# Designing a minibinder against a Subtercola ArsR-type protein

The target is an HTH arsR-type domain-containing protein from Subtercola.

Target sequence: MVNPLAVFGISHVRIDILKALISNGEASVADLSDQLGMTRTGLIRHLLLLETQGIAYRRQTTHPRGSGPITYWHADLDEVSILIDSFRTILLEPTWC

Starting minibinder: SEKIARLFRNFLRFLKIFVEDSEAFERLFRLGIEAVKSRLSPEEFREQARIEERRKNASYGEDYEIYKKAAELLKKALSQ

Predicted structure:
């Protein structure tokens, strides 16, 4: 299969993060770091960008007898789909140019 | 229309999130502007430029360079 991401100069890093969140349903920073082989600091930077853009969000899970709250990250699938559709529409509608 | 303005904003969100190559970013950004130029009001363009300027001013490190480029491209489009 042709890799369309390379054709448009798209970095795979943030795509890989989103795919992991979607595949897992949710993930802590530790989970993502292990799965993707990224440093915690680098991963947090990307997650914060995704949150600022409104396509990722975080929730704490409170454990009544555990070691305290754990932060889990999620992808907003509807927003991710909207972004992808918007990119496709702009590039594939030749009547706009 | 409001639908086209949302489409353009979301196209720009896609570029800021996923396109790291500076030359590709500029080419795709300009294509987006050309695609919507006759369909957005000057006020809609000014609003997007204000959004991008705020994002630049709130950004850090490598993200600053991306948002700075976006703000510059919109300012150039408005001056034309």

All the structures and binding outcomes here are computed predictions, and none is a measurement.

## F8W/V19A

Is the F8W/V19A variant better than the starting design, worse, or tied? It is predicted to tie, so the start remains the current lead.

In the binder's first helix, Trp8 reaches target Ile90, whereas Phe8 has no stable partner. In the following loop, Ala19 grazes target Gly9 and Ile10 much as valine does. Elsewhere the binder gains contacts with target Gly9 and Pro94 but loses a hydrogen bond to Ser11 and a salt bridge to Arg45, so gains and losses may cancel.

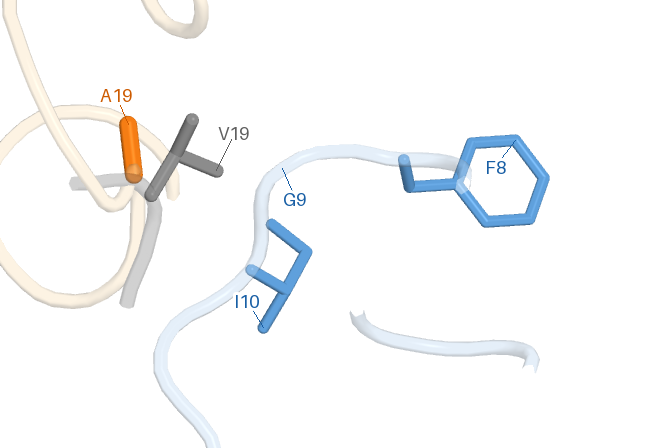
V19A beside target Phe8, Gly9 and Ile10, with the old side chain gray, the new one orange and the target's residues blue. Dashes in these pictures mark polar contacts in a single prediction; a bond that most other predictions lack is treated as absent in the text.

## F11Q/F14M/E34I

Should we expect F11Q/F14M/E34I to leave binding intact or change it? Change it, much for the worse: the prediction yields no reliable complex.

In the current lead, the first helix presses Phe11 against target Phe87, Ile90 and Leu91, and Phe14 against target Ile10, Leu83, Ile84 and Phe87. Polar glutamine and flexible methionine probably cover this hydrophobic surface less well than the rings do. Binder Glu34, in the second helix, has no lasting target contact to lose.

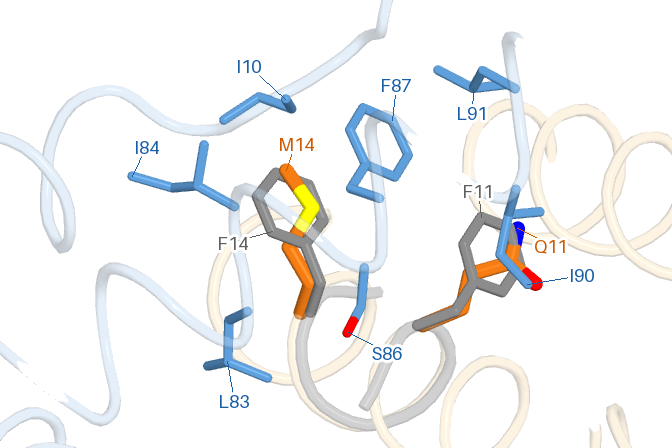
F14M and F11Q with target Ile10, Leu83, Ile84, Phe87, Ile90 and Leu91.

## L28F/E34Q

Would L28F/E34Q tighten or loosen the grip on the target? Neither, by the prediction, and the current lead stays.

Leu28, in the binder's second helix, touches target Phe8, and the larger phenylalanine also reaches Phe87 and Leu91. Binder position 34 still has no steady partner, and the salt bridge from binder Glu62 to target Arg45 disappears. Wider hydrophobic contact brings no net benefit here.

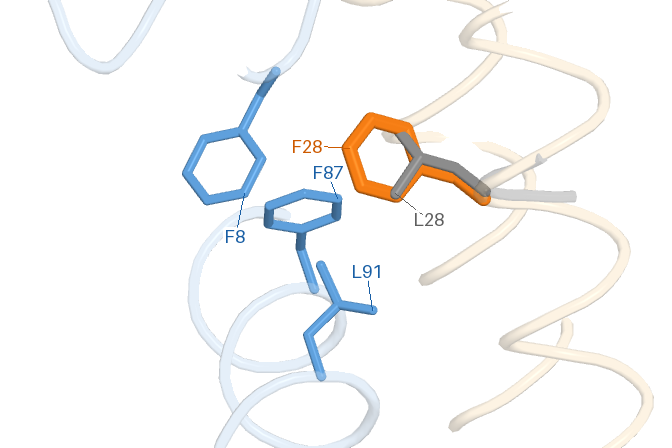
L28F with target Phe8, Phe87 and Leu91.

## I17V/R39K

True or false: would I17V/R39K favor binding relative to the current lead? True, as modelled, and both changes carry forward into a new lead.

At the end of the binder's first helix, Val17 keeps isoleucine's backbone hydrogen bond to target Arg14 and its contacts with Gln53 and Ile55, and adds Leu50. In the second helix, Lys39 lies against target Trp96, which arginine only brushes. Binder Lys16 gains target Gln53, while binder Asn10 loses Leu83 and Val36 slips from Trp96. The shorter side chains may seat more snugly, though neither change is tested alone.

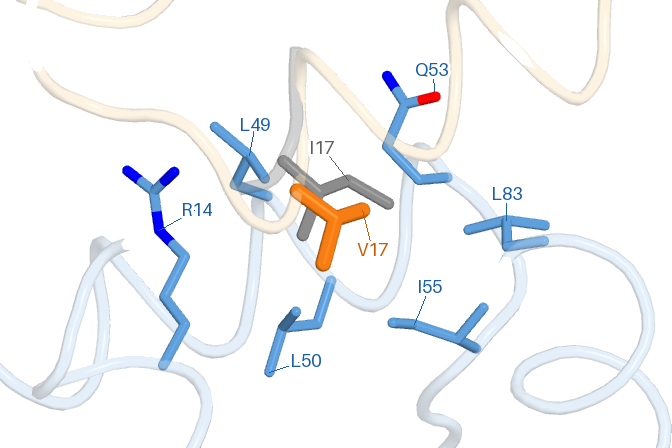
I17V with target Arg14, Leu49, Leu50, Gln53, Ile55 and Leu83.

## F14L/K16Q/V19K

Where does F14L/K16Q/V19K belong: better, worse or tied? Far worse in the prediction, with no dependable placement on the target.

Leucine keeps binder position 14 hydrophobic but lacks the ring's broad face. Glutamine replaces binder Lys16, which rests on target Gln53, and Lys19 brings a charge near target Phe8 and Ile10. Losing the ring is a plausible cause, but the other changes may contribute.

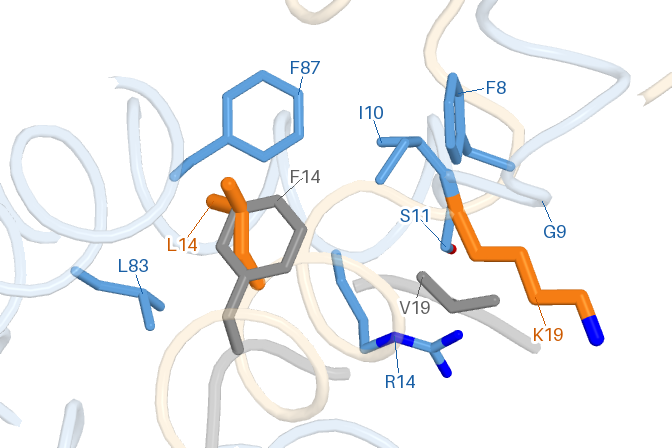
F14L and V19K with target Phe8, Gly9, Ile10, Arg14, Leu83 and Phe87.

## F14I/E62A

Does F14I/E62A preserve binding or alter it? It alters it, with a steep predicted decline and no convincing complex.

Ala62, in the binder's fourth helix, cannot form glutamate's salt bridge with target Arg45. Yet both earlier ties lose that bridge without net harm. Suspicion therefore falls on binder position 14, where branched isoleucine may fit poorly among target Ile10, Leu83, Ile84 and Phe87.

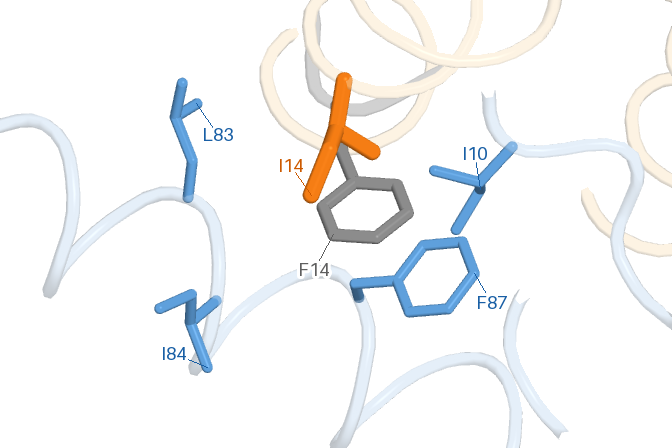
F14I with target Ile10, Leu83, Ile84 and Phe87.

## F14H/F18Q/E20S

Does the hold grow tighter or looser with F14H/F18Q/E20S? Much looser, the modelling suggests, and no binding position can be trusted.

Binder Phe18, closing the first helix, nestles against target Ile10, Ile15 and Leu18 in the current lead. Making both it and Phe14 more polar probably weakens the hydrophobic center of the interface. Serine also removes the charge that pairs the binder's loop residue Glu20 with target Arg14.

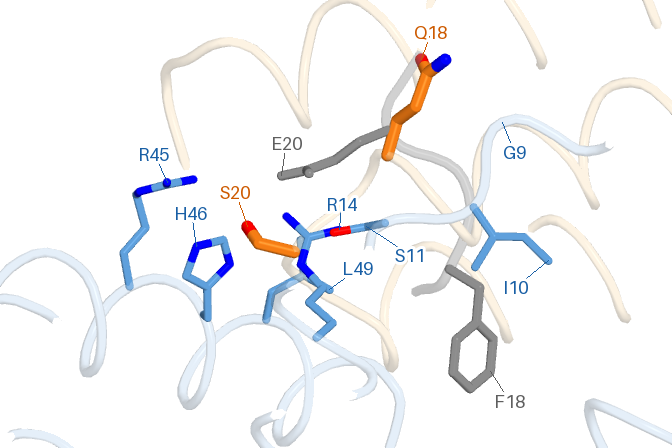
F18Q and E20S, with the variant laid onto the earlier design's pose, near target Gly9, Ile10, Ser11, Arg14, Arg45, His46 and Leu49.

## V19Y/D21E

Is it true that V19Y/D21E would favor binding? No; it is predicted to disfavor binding strongly.

In the binder's loop, Tyr19 makes fuller contact with target Phe8, Gly9 and Ile10 than valine does. Glu21 gives up aspartate's faint touch on target Gly9, and binder Glu20 loses its packing against target Arg14. These small shifts do not explain so large a drop, though a bulky ring might strain the loop.

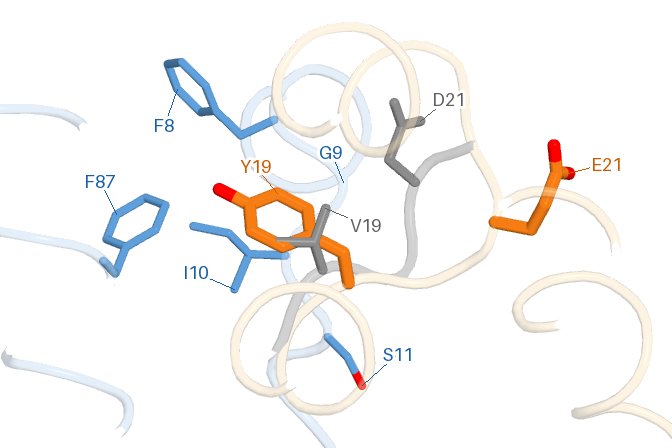
V19Y and D21E with target Phe8, Gly9, Ile10, Ser11 and Phe87.

## K16Y/V17D/A24Y

How should we class K16Y/V17D/A24Y: better, worse or tied? Much worse as computed, with no credible docking.

Binder Val17 sits against target Leu50, Gln53 and Ile55, a largely nonpolar spot where aspartate's charge would probably be costly to bury. The tyrosines add bulk at binder position 16, beside target Gln53, and at position 24 in the second helix, beside target Phe8 and Gly9. Any of these could be responsible.

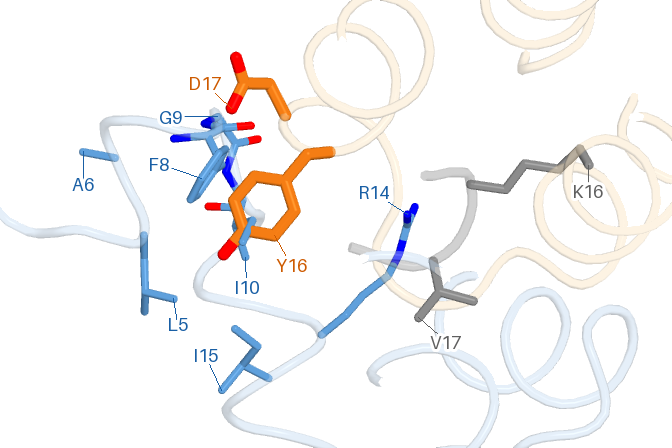
V17D and K16Y, with the variant laid onto the earlier design's pose, near target Leu5, Ala6, Phe8, Gly9, Ile10, Arg14 and Ile15.

## F18Y/L28V/E62N

Should binding stay the same or shift with F18Y/L28V/E62N? It is expected to shift sharply for the worse, leaving the complex unresolved.

Tyrosine keeps the ring at binder position 18 but adds a hydroxyl, which target Ile10, Ile15 and Leu18 have no side-chain groups to satisfy. Binder Val28 may also fall short of target Phe8, and Asn62 lacks the charge for the Arg45 salt bridge, so the hydroxyl is only one suspect.

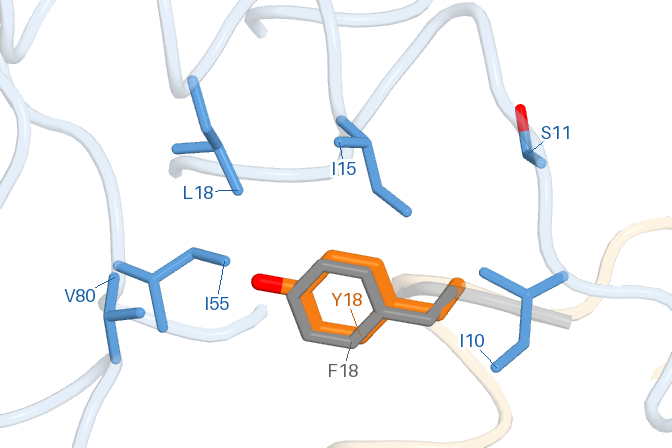
F18Y with target Ile10, Ser11, Ile15, Leu18, Ile55 and Val80.

## F14A/F18K

Would F14A/F18K strengthen or weaken the grip? It is predicted to weaken it severely, and no trustworthy arrangement emerges.

The binder's Phe14 and Phe18 both touch target Ile10 and cover adjoining hydrophobic patches. Alanine probably leaves a hollow over one, while lysine brings a charge to the other.

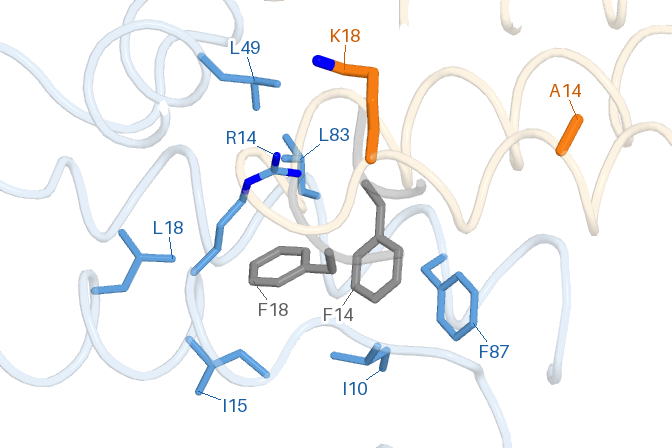
F18K and F14A, with the variant laid onto the earlier design's pose, near target Ile10, Arg14, Ile15, Leu18, Leu49, Leu83 and Phe87.

## L15P/V36Y

True or false: does L15P/V36Y help binding? False; the computed result is far worse, with the binder's placement uncertain.

Binder Leu15 touches target Phe87 from within the first helix. Proline lacks the backbone hydrogen that a helix needs, so it could distort the segment carrying Phe14 and Phe18. In the second helix, Val36 only skims target Ile90 and Trp96, and tyrosine may be too large there.

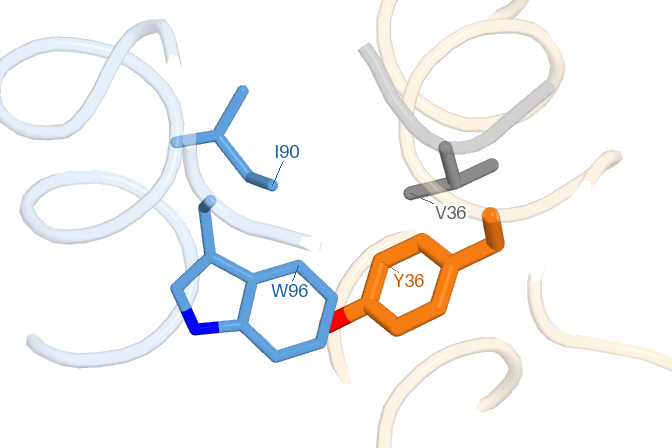
V36Y with target Ile90 and Trp96.

## F11M/L15I/A35V

Is F11M/L15I/A35V a gain, a loss or a tie? A large loss, by the prediction.

Binder Met11 keeps target Phe87 and Ile90 but lets go of Leu91, and binder Ile15 loses leucine's contact with Phe87. Val35, in the second helix, meets target Ile90 more fully than alanine does. The result hints that this patch responds to shape, since all the new residues are still hydrophobic.

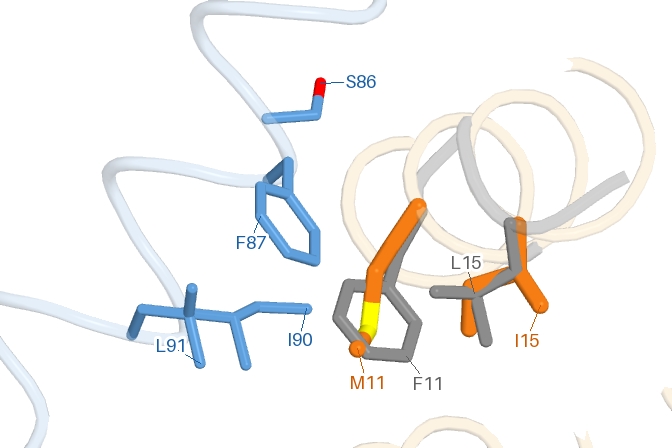
F11M and L15I with target Ser86, Phe87, Ile90 and Leu91.

## V19A/V36A/D63T

Should we expect V19A/V36A/D63T to leave binding as it is or change it? Change it, for the better in the prediction, and all three changes enter the new lead.

Binder Ala19 makes a backbone hydrogen bond to target Arg14. Ala36 settles against target Trp96, as do binder Phe8 and Ala35, although Ile4 leaves it. Thr63, in the fourth helix, drops aspartate's contact with target Leu49, and binder Glu20 parts from target Ser11. Smaller side chains may allow a closer approach, but no change can take sole credit, and V19A earlier only tied when paired with F8W.

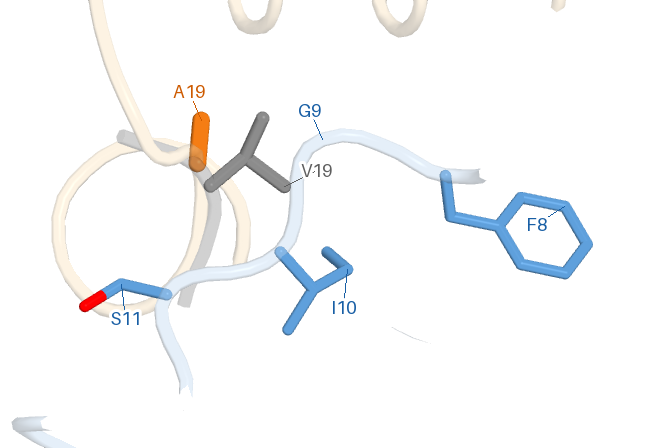
V19A with target Phe8, Gly9, Ile10 and Ser11.

## K16I/S79A

Would K16I/S79A tighten or loosen the hold? Probably neither: predicted binding is about level, and the current lead stands.

Binder Ile16 keeps lysine's contact with target Gln53 but loses Leu49, while position 79, in the binder's fourth helix, has no steady partner either way. Among other shifts, binder Phe11 gains target Leu91 and Lys39 loses target Glu93 and Pro94. The trade appears even.

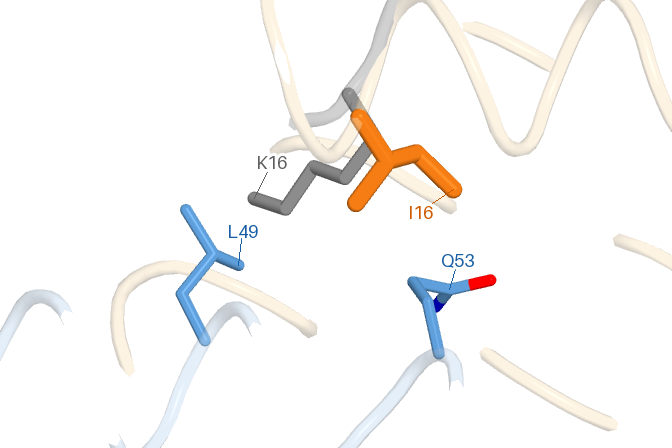
K16I with target Leu49 and Gln53.

## L7I/E20W

Is it true that L7I/E20W improves on the current lead? No; it is expected to bind far less well.

In the binder's first helix, Ile7 meets the same target residues as leucine: Ser86, Thr89, Ile90 and Trp96. Binder Trp20 keeps the backbone hydrogen bond with target Gly9 and adds contact with Ser11. Binder Phe8 leaves target Trp96 and Lys39 leaves Glu93 and Pro94, but the preceding tie shares those losses, and other contacts form. The contacts leave this drop unexplained.

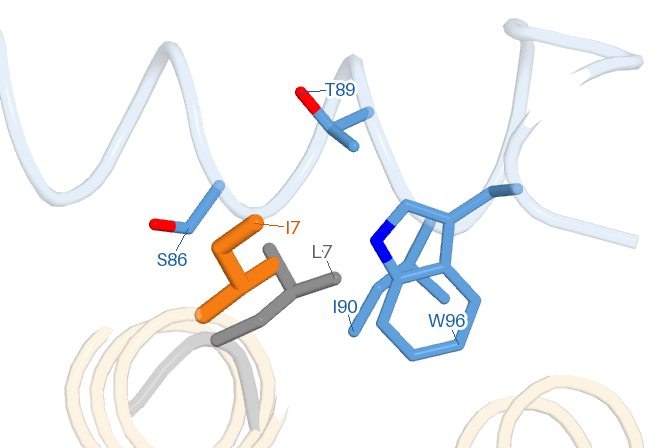
L7I with target Ser86, Thr89, Ile90 and Trp96.

## R27H/A35F

Does R27H/A35F come out better, worse or tied? Worse, as modelled, so the current lead is kept.

In the binder's second helix, His27 loses arginine's light touch on target Phe8 and Gly9. Phe35 meets target Ile90 and Glu93 instead of Trp96, and binder Leu7, Phe8 and Ala36 lose Trp96 too. The ring may displace that tryptophan, a cost that new salt bridges to target Glu93 and Arg45 apparently fail to repay.

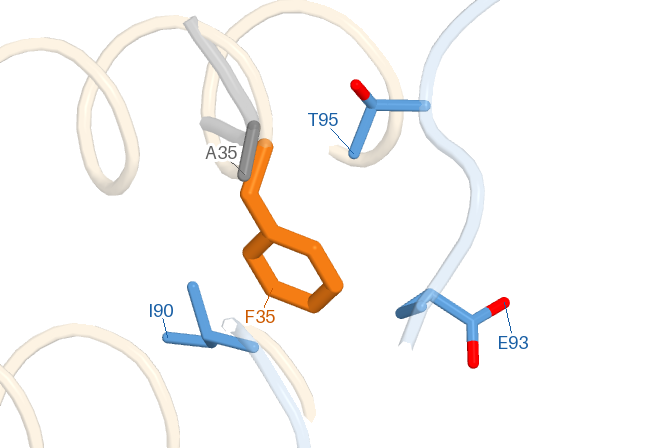
A35F, with the old binder laid onto the new pose, near target Ile90, Glu93 and Thr95.

## The final design and what the target wants

The best design overall carries I17V/V19A/V36A/R39K/D63T. It is predicted to bind far better than the start, with a confidently modelled interface.

Final minibinder: SEKIARLFRNFLRFLKVFAEDSEAFERLFRLGIEAAKSKLSPEEFREQARIEERRKNASYGETYEIYKKAAELLKKALSQ

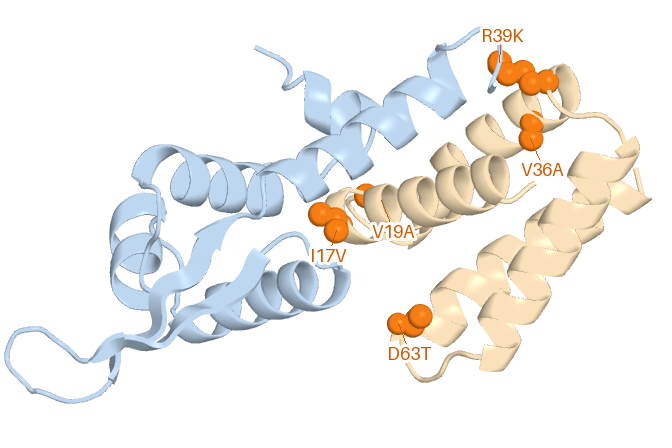
The whole final complex, with the target pale blue, the binder pale orange and the side chains that differ from the start as orange spheres.

The predictions favor a first helix that presents Phe11, Phe14 and Phe18 to the target's hydrophobic surface, including Ile10, Ile15, Leu18, Leu83, Ile84, Phe87 and Ile90. Every variant replacing one of these rings fares far worse, though always alongside other changes. Around them, the favored design keeps leucines at binder positions 7 and 15, a compact valine at 17 against target Gln53 and Ile55, and Arg13 paired with target Glu79.

They also favor small side chains at the edges. Binder Ala19 lies where the backbone bonds to target Arg14, and Ala35 and Ala36 join Leu7, Phe8, Lys39 and Leu40 around target Trp96. The salt bridge to target Arg45 appears dispensable.

On this evidence, avoid polar or charged residues against the hydrophobic center, proline within the first helix, and large rings at binder positions 19, 20, 24, 35 and 36. Added contacts alone are a poor guide, because the predictions seem to favor side chains that fit closely without crowding.